# Designing a nanobody against nucleoid-associated protein EYP56_03015

Our target is the nucleoid-associated protein EYP56_03015, from Planctomycetota.

Target sequence: MFKGLAGLGSLLKQAQLISGRIQGLTEELRKRRAVGSAGGGLVEIEVNGLMEVLSCRIDQSLVDQRDRELLEDLVTTAFNQAVGKSRELHAEAMREMTGGLEIPGLEDALSKVLGEGPAGKADKEAENEEEGRRPG

Starting nanobody: QVQLVESGGGLVQAGGSLRLSCTASGRTSSIYLMAWFRQAPGKEREFLATVIITGGRTYYMDSVKGRFTISRDKGKNTVYLQMDSLKPEDTAVYYCTADGVSDDDSTYWGQGTQVTVSS

Every structure and outcome here is a computed prediction, not a measurement.

## CDR3 and the target's glycine loop

We begin with D99N, which ranks far below the starting design. In the binder's CDR3, Asp99 rests against target Ala38 and hydrogen-bonds to the backbone of Gly39. With asparagine, the nanobody can no longer be placed reliably. The two side chains are similar in size, so this loop probably prefers a charged carboxylate to an amide. The start remains our template, the design we build on until a candidate outranks it.

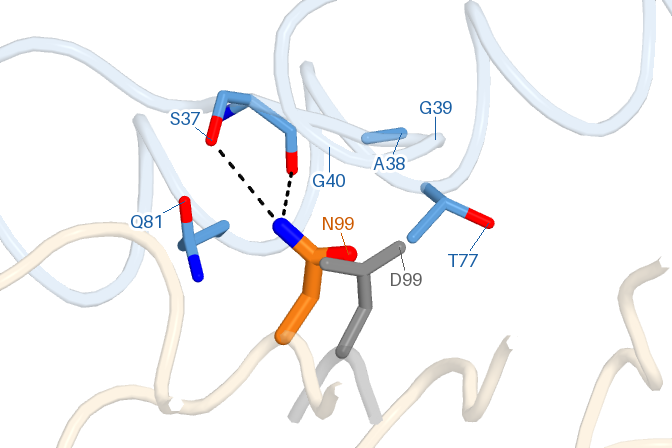
D99N beside target Ala38 and Gly39, with the old side chain in gray, the new one in orange and target residues in blue. The close-ups each come from a single predicted structure, whose polar contacts are dashed; the text follows the consensus of the predictions, so the two can differ.

## CDR2 and the surface around target Asp73

Next comes R27H/S29A/Y59L/S106R, predicted to be very damaging. Binder Arg27 and Ser29 have no stable contacts to lose. Tyr59, however, lies against target Glu69, Leu70 and Asp73, hydrogen-bonding to the last, while binder Ser106 bonds to target Gln81 and Lys85. No dependable pose emerges, so those two positions are only suspects.

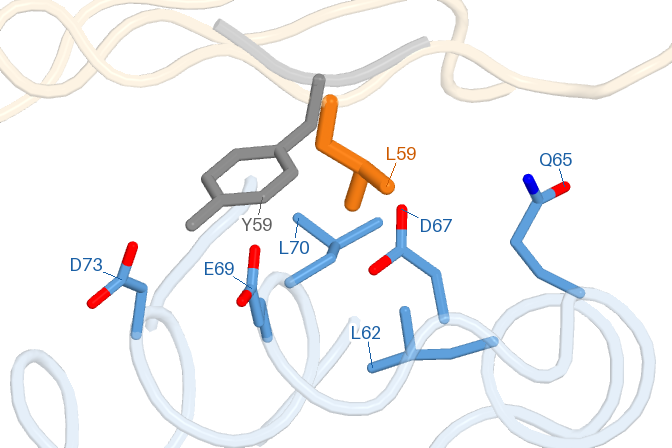
Y59L, overlaid on the template's pose near target Glu69, Leu70 and Asp73.

With L33E/Y59F/D105E, the modelled interface deteriorates sharply, leaving the placement uncertain. Phenylalanine keeps the ring of binder Tyr59 but lacks the hydroxyl that bonds to target Asp73. Glutamate also brings a charge to where binder Leu33 meets target Thr77. Either could matter, whereas binder Asp105 only grazes target Gln81 and Lys85.

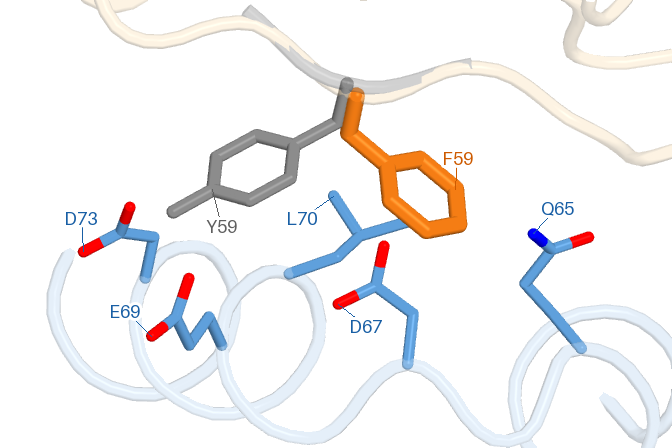
Y59F, set into the template's pose beside target Leu70 and Asp73.

The candidate I52V/Y59F/D105E ranks far lower, with no trustworthy pose. Binder Leu33 is intact this time, but Ile52, which leans on target Asp73, is shortened as Tyr59 loses its hydroxyl. Disturbing both contacts with that aspartate is a plausible cause, though D105E recurs too and cannot be cleared.

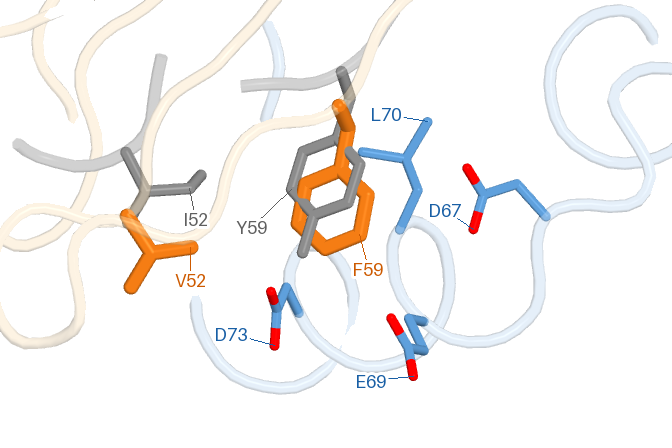
Y59F and I52V with target Asp67, Glu69, Leu70 and Asp73.

Now take G26P/Y32G/Y59I, which is expected to hurt badly. Binder Tyr32 gives up the ring that touches target Thr77, and position 59 loses both ring and hydroxyl. Binder Gly26 has no lasting contact, but proline could constrain CDR1. The complex is too uncertain for us to separate these effects.

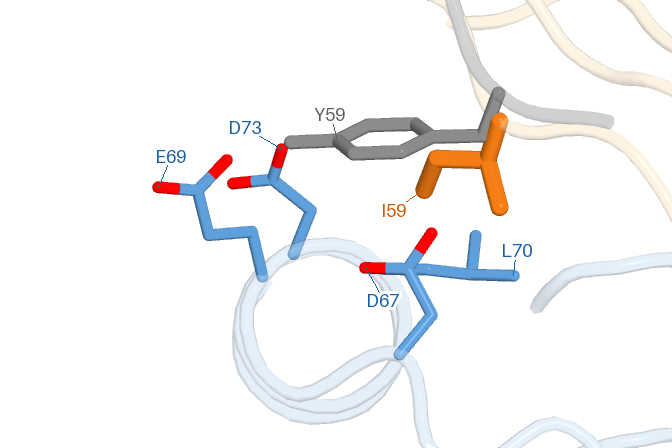
Y59I, superimposed on the template's pose near target Glu69 and Asp73.

L33A/I52T/Y59F ranks lower than the template. It trims the binder side chains facing target Thr77 and Asp73 and again removes the tyrosine hydroxyl, which may leave this surface poorly covered. There is no reliable pose, and the contacts do not explain why the drop is milder here.

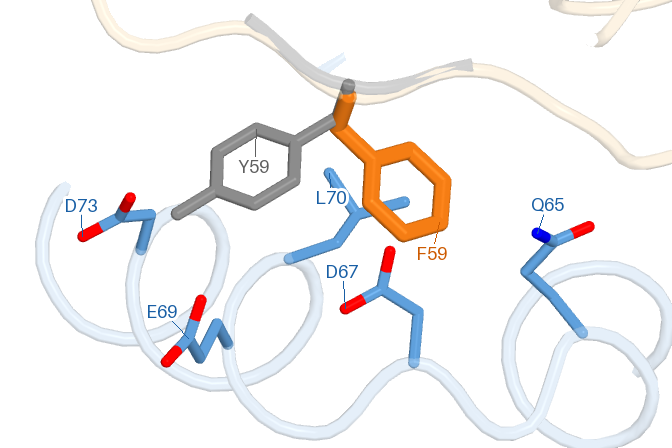
Y59F on the template's pose, among target Gln65, Glu69 and Asp73.

## The CDR1 and CDR3 side of the interface

Moving to T28V/D99G/G100D/D105N, we get a candidate predicted to be severely damaging. The binder loses the Asp99 side chain that bonds to target Gly39, and gains an aspartate at Gly100, whose backbone bonds to target Gln81. No convincing placement is found. That fits a need for aspartate precisely at 99, although the other substitutions may contribute.

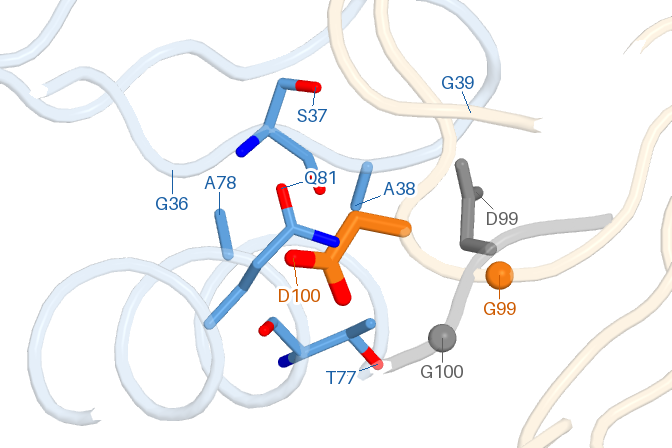
D99G and G100D, overlaid on the template's pose near target Ala38, Gly39 and Gln81.

For R27N/S29W/D105W/S106L, the ranking falls. The binder's new Trp105 spreads across target Gln81, Gly84, Lys85 and Glu88, and its Trp109 gains contact with target Gly40. Binder Asn27 and Trp29 merely brush target Arg133. Meanwhile, Leu106 loses the serine's hydrogen bonds to target Gln81 and Lys85. Perhaps the added packing cannot repay that loss.

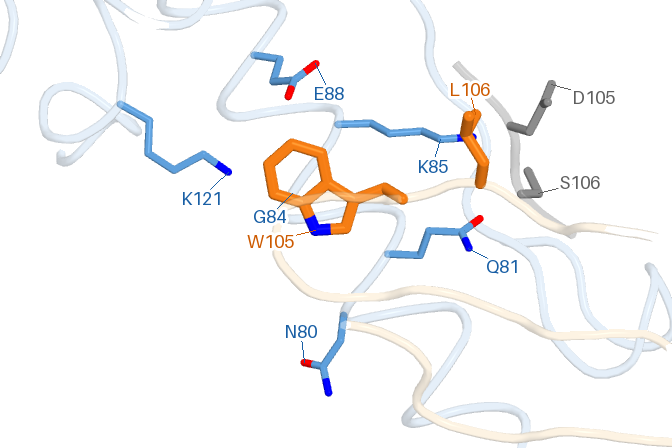
D105W and S106L near target Gln81, Lys85 and Glu88, with the old binder laid onto the new pose.

S30G/L33Q/I53L/S106G is expected to hurt greatly, and its pose is unresolved. Binder Ser30 and Ile53 have no regular partners. The likelier causes are a polar glutamine replacing Leu33 against target Thr77, or removal of the Ser106 hydroxyl that bonds to target Lys85, but neither is tested alone.

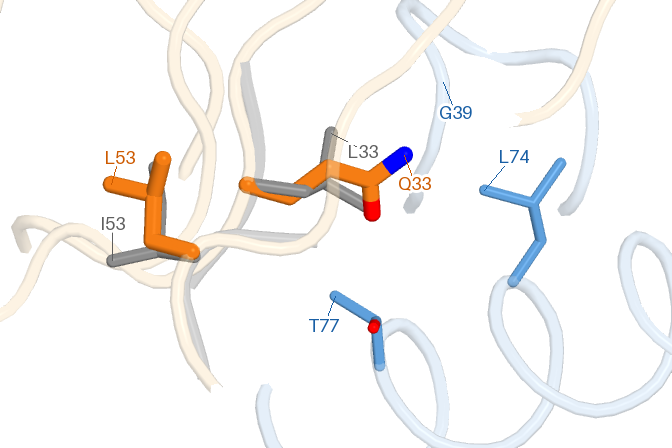
L33Q and I53L, placed on the template's pose beside target Gly39, Leu74 and Thr77.

With S29V alone, the modelled interface improves. Neither serine nor valine at this CDR1 position holds a steady contact with the target. Yet the pose shifts, and binder Thr107 gains a hydrogen bond to target Ser37. The benefit seems indirect, possibly arising from the shape of the loop. We carry Val29 forward in the new template.

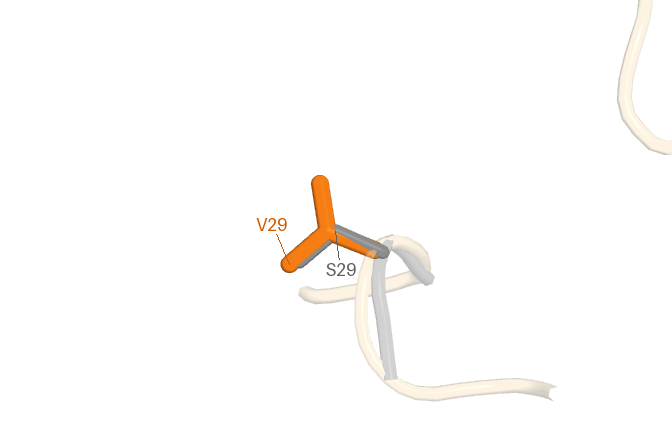
S29V, with the old binder laid onto the new pose and no target residue close enough to draw.

On that template, Y32D/T58K/D103A is predicted to be tolerated, ranking about level. Binder Asp32 touches target Thr77 as tyrosine does, and Lys58 finds no partner. Binder Ala103 trades a like-charge approach to target Glu125 for contact with Gly84. However, the pose moves, and binder Asp105 loses its packing against target Gln81 and Lys85. Gains and losses may cancel, and we keep the template.

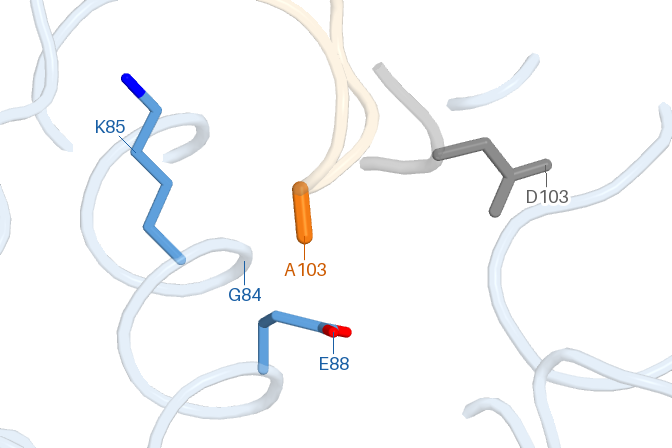
D103A near target Gly84, Lys85 and Glu88, with the old binder fitted to the new pose.

## The target's helical surface from Glu69 to Glu88

T54D/Y59N/V101I ranks far lower. Binder Asn59 still hydrogen-bonds to target Asp73, but no longer packs against it or bonds to the Glu69 backbone. Binder Ile101 loses valine's contacts with target Asn80 and Gln81, and position 54 loses a faint touch on target Glu129.

The shifted pose adds contacts, including a salt bridge from binder Lys65 to target Asp67, but binder Asp99 lets go of target Ala38 and Gly39. Keeping a hydrogen bond to Asp73 is apparently not enough.

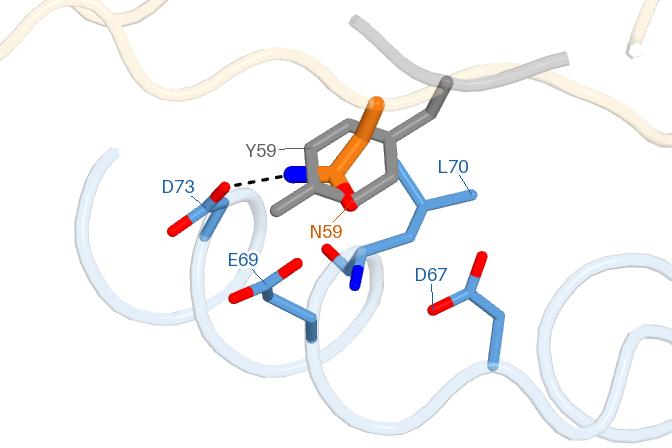
Y59N with target Asp67, Glu69, Leu70 and Asp73.

Consider L33V/D103A/D105L/S106G, which is predicted to be advantageous. Binder Val33 reaches target Leu74 as well as Thr77. Removing binder Asp103 and Asp105 takes negative charges away from target Glu125 and Glu88. Leu105 gives up a salt bridge to target Lys121 but lies along Gln81, Gly84, Lys85 and Glu88, where the glycine plausibly leaves room for a nonpolar side chain.

Binder Gly106 keeps the backbone bond to target Gln81, so serine is dispensable in this setting. Elsewhere, binder Thr97 meets target Gly40, while Tyr59 loses its bond to the target's Glu69 backbone. Better packing and less repulsion may explain the gain. All four substitutions share the credit and enter the template.

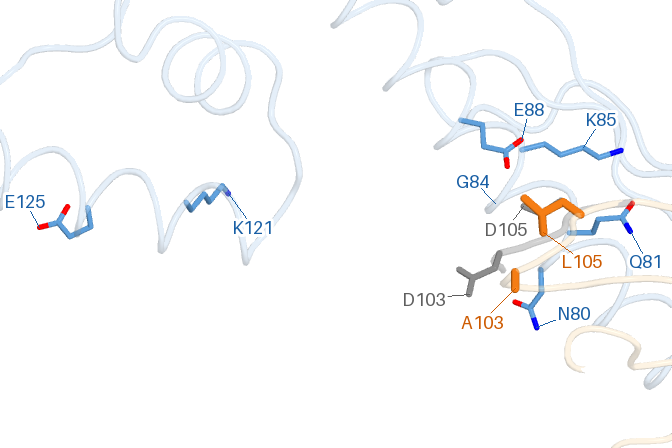
D105L and D103A with target Gln81, Gly84, Lys85, Glu88, Lys121 and Glu125.

Under Y32H/I52D/Y59E, the modelled interface deteriorates severely, and no credible pose remains. Binder Tyr32 only skims target Thr77, but Ile52 and Tyr59 both press on target Asp73, with the tyrosine also covering Asp67 and Glu69. Putting two carboxylates against this acidic patch probably replaces packing with repulsion.

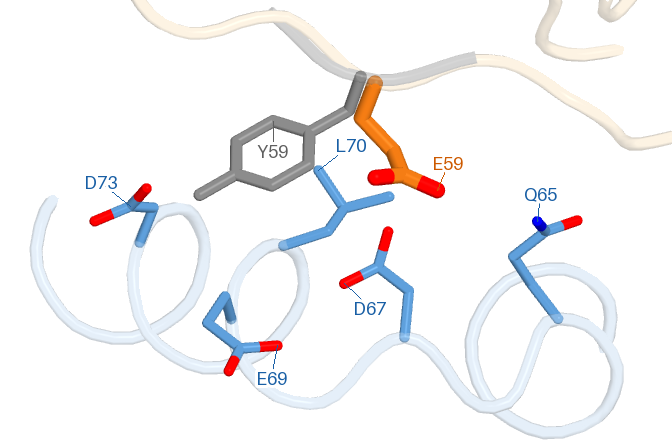
Y59E, overlaid on the template's pose beside target Asp67, Glu69 and Asp73.

## Target Thr77 and its neighbors

S30G/Y32D/G100V ranks higher. Binder Asp32 now packs against target Thr77 and hydrogen-bonds to it, a natural pairing of carboxylate and hydroxyl. Binder Val100 keeps the backbone bond to target Gln81, its neighbor Val101 gains contact with Thr77, and binder Gly30 has no stable partner. We have already seen Y32D in a candidate that ranks level, so its value may depend on its surroundings. The template takes all three substitutions.

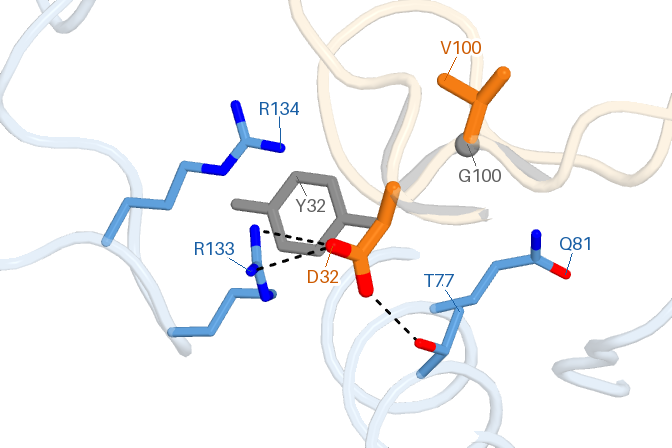
Y32D and G100V near target Thr77 and Gln81, with the old binder superimposed on the new pose.

V29S/T54R/D104S leaves the ranking essentially unchanged. Unlike threonine, binder Arg54 engages the target, forming a salt bridge with Asp73, bonding to its backbone and to Thr77, and resting on Thr76. Binder position 29 loses a glancing contact with target Glu130, and position 104 stays unengaged. Reverting Val29 might offset a gain, but the contacts alone do not explain the tie. The template stands.

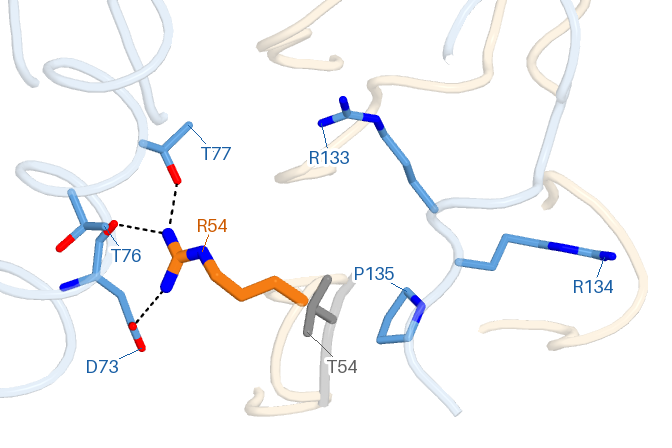
T54R with target Asp73, Thr76 and Thr77.

We turn to I52L/Y59I/T97P/V101F, predicted to be highly damaging. Every substitution alters a contact: binder Ile52 and Tyr59 at target Asp73, binder Thr97 at target Gly40, and binder Val101 at target Thr77, Asn80 and Gln81. Proline could distort the base of CDR3 and phenylalanine could crowd the helix, but without a reliable pose these remain guesses.

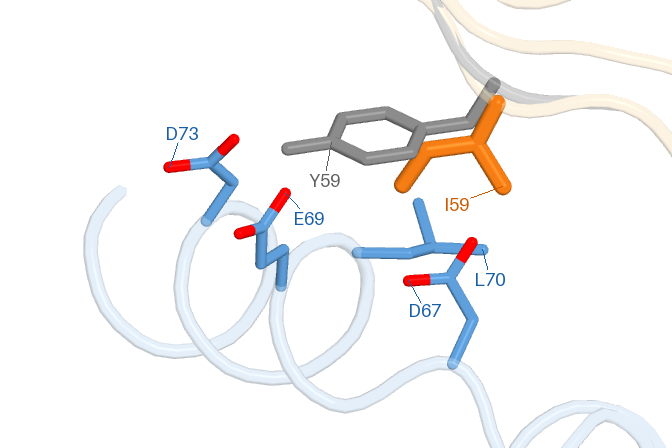
Y59I, set into the template's pose near target Asp67, Leu70 and Asp73.

V29S/D32A/G56D/V100A is predicted to be tolerated, with no real change in rank. Binder Ala32 loses the hydrogen bond to target Thr77, while Ala100 preserves the backbone bond to target Gln81. Binder Ser29 and Asp56 make no persistent contacts. This suggests that neither Val29 nor the Asp32 bond is essential here. We carry none of these substitutions forward.

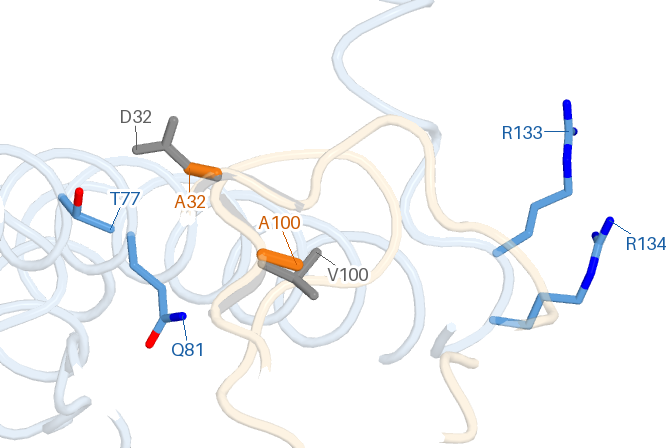
D32A and V100A with target Thr77 and Gln81.

## The interface as a whole

The best design carries S29V/S30G/Y32D/L33V/G100V/D103A/D105L/S106G. It ranks far above the start, and its interface is predicted with confidence.

Final sequence: QVQLVESGGGLVQAGGSLRLSCTASGRTVGIDVMAWFRQAPGKEREFLATVIITGGRTYYMDSVKGRFTISRDKGKNTVYLQMDSLKPEDTAVYYCTADVVSADLGTYWGQGTQVTVSS

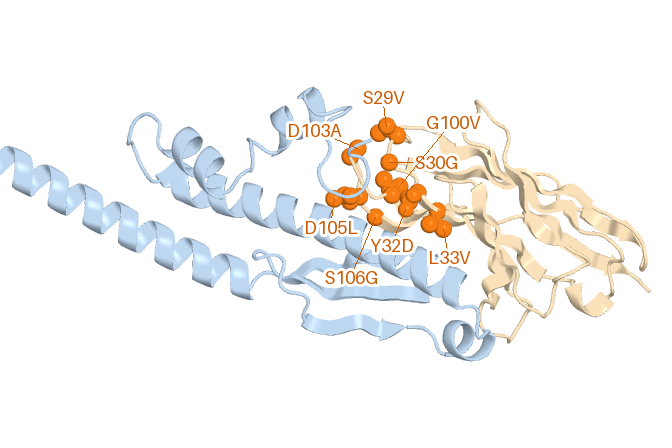
The final complex, with the target in pale blue, the binder in pale orange and side chains that differ from the start as orange spheres.

So what does this target want? At its acidic patch around Asp73, the predictions favor binder Tyr59 for its ring and hydroxyl, Ile52 for packing and Arg57 for a salt bridge. Every candidate that replaces Tyr59 ranks lower, although none changes it alone. At the target's glycine loop they favor binder Asp99, where even asparagine is very damaging, with Thr97 and Thr107 alongside.

The binder's framework supplies further contacts that no candidate tests. Its aromatic Phe37, Phe47 and Trp109 cover target Gly39, Gly40 and Leu42, while its Tyr60, Met61 and Asp62 hold target Gln65.

Along the target's helix from Leu74 to Glu88, the favored combination is nonpolar Val33, Val101 and Leu105 on the binder, with an uncharged residue at 103. Binder positions 100 and 106 bond to target Gln81 through their backbones and accept more than one side chain. Position 32 also has some latitude.

The predictions argue against acids at binder positions 52 and 59, against losing Asp99 and, more tentatively, against polar residues at 33. They also caution us that extra contacts from a large tryptophan or arginine need not raise a design's rank.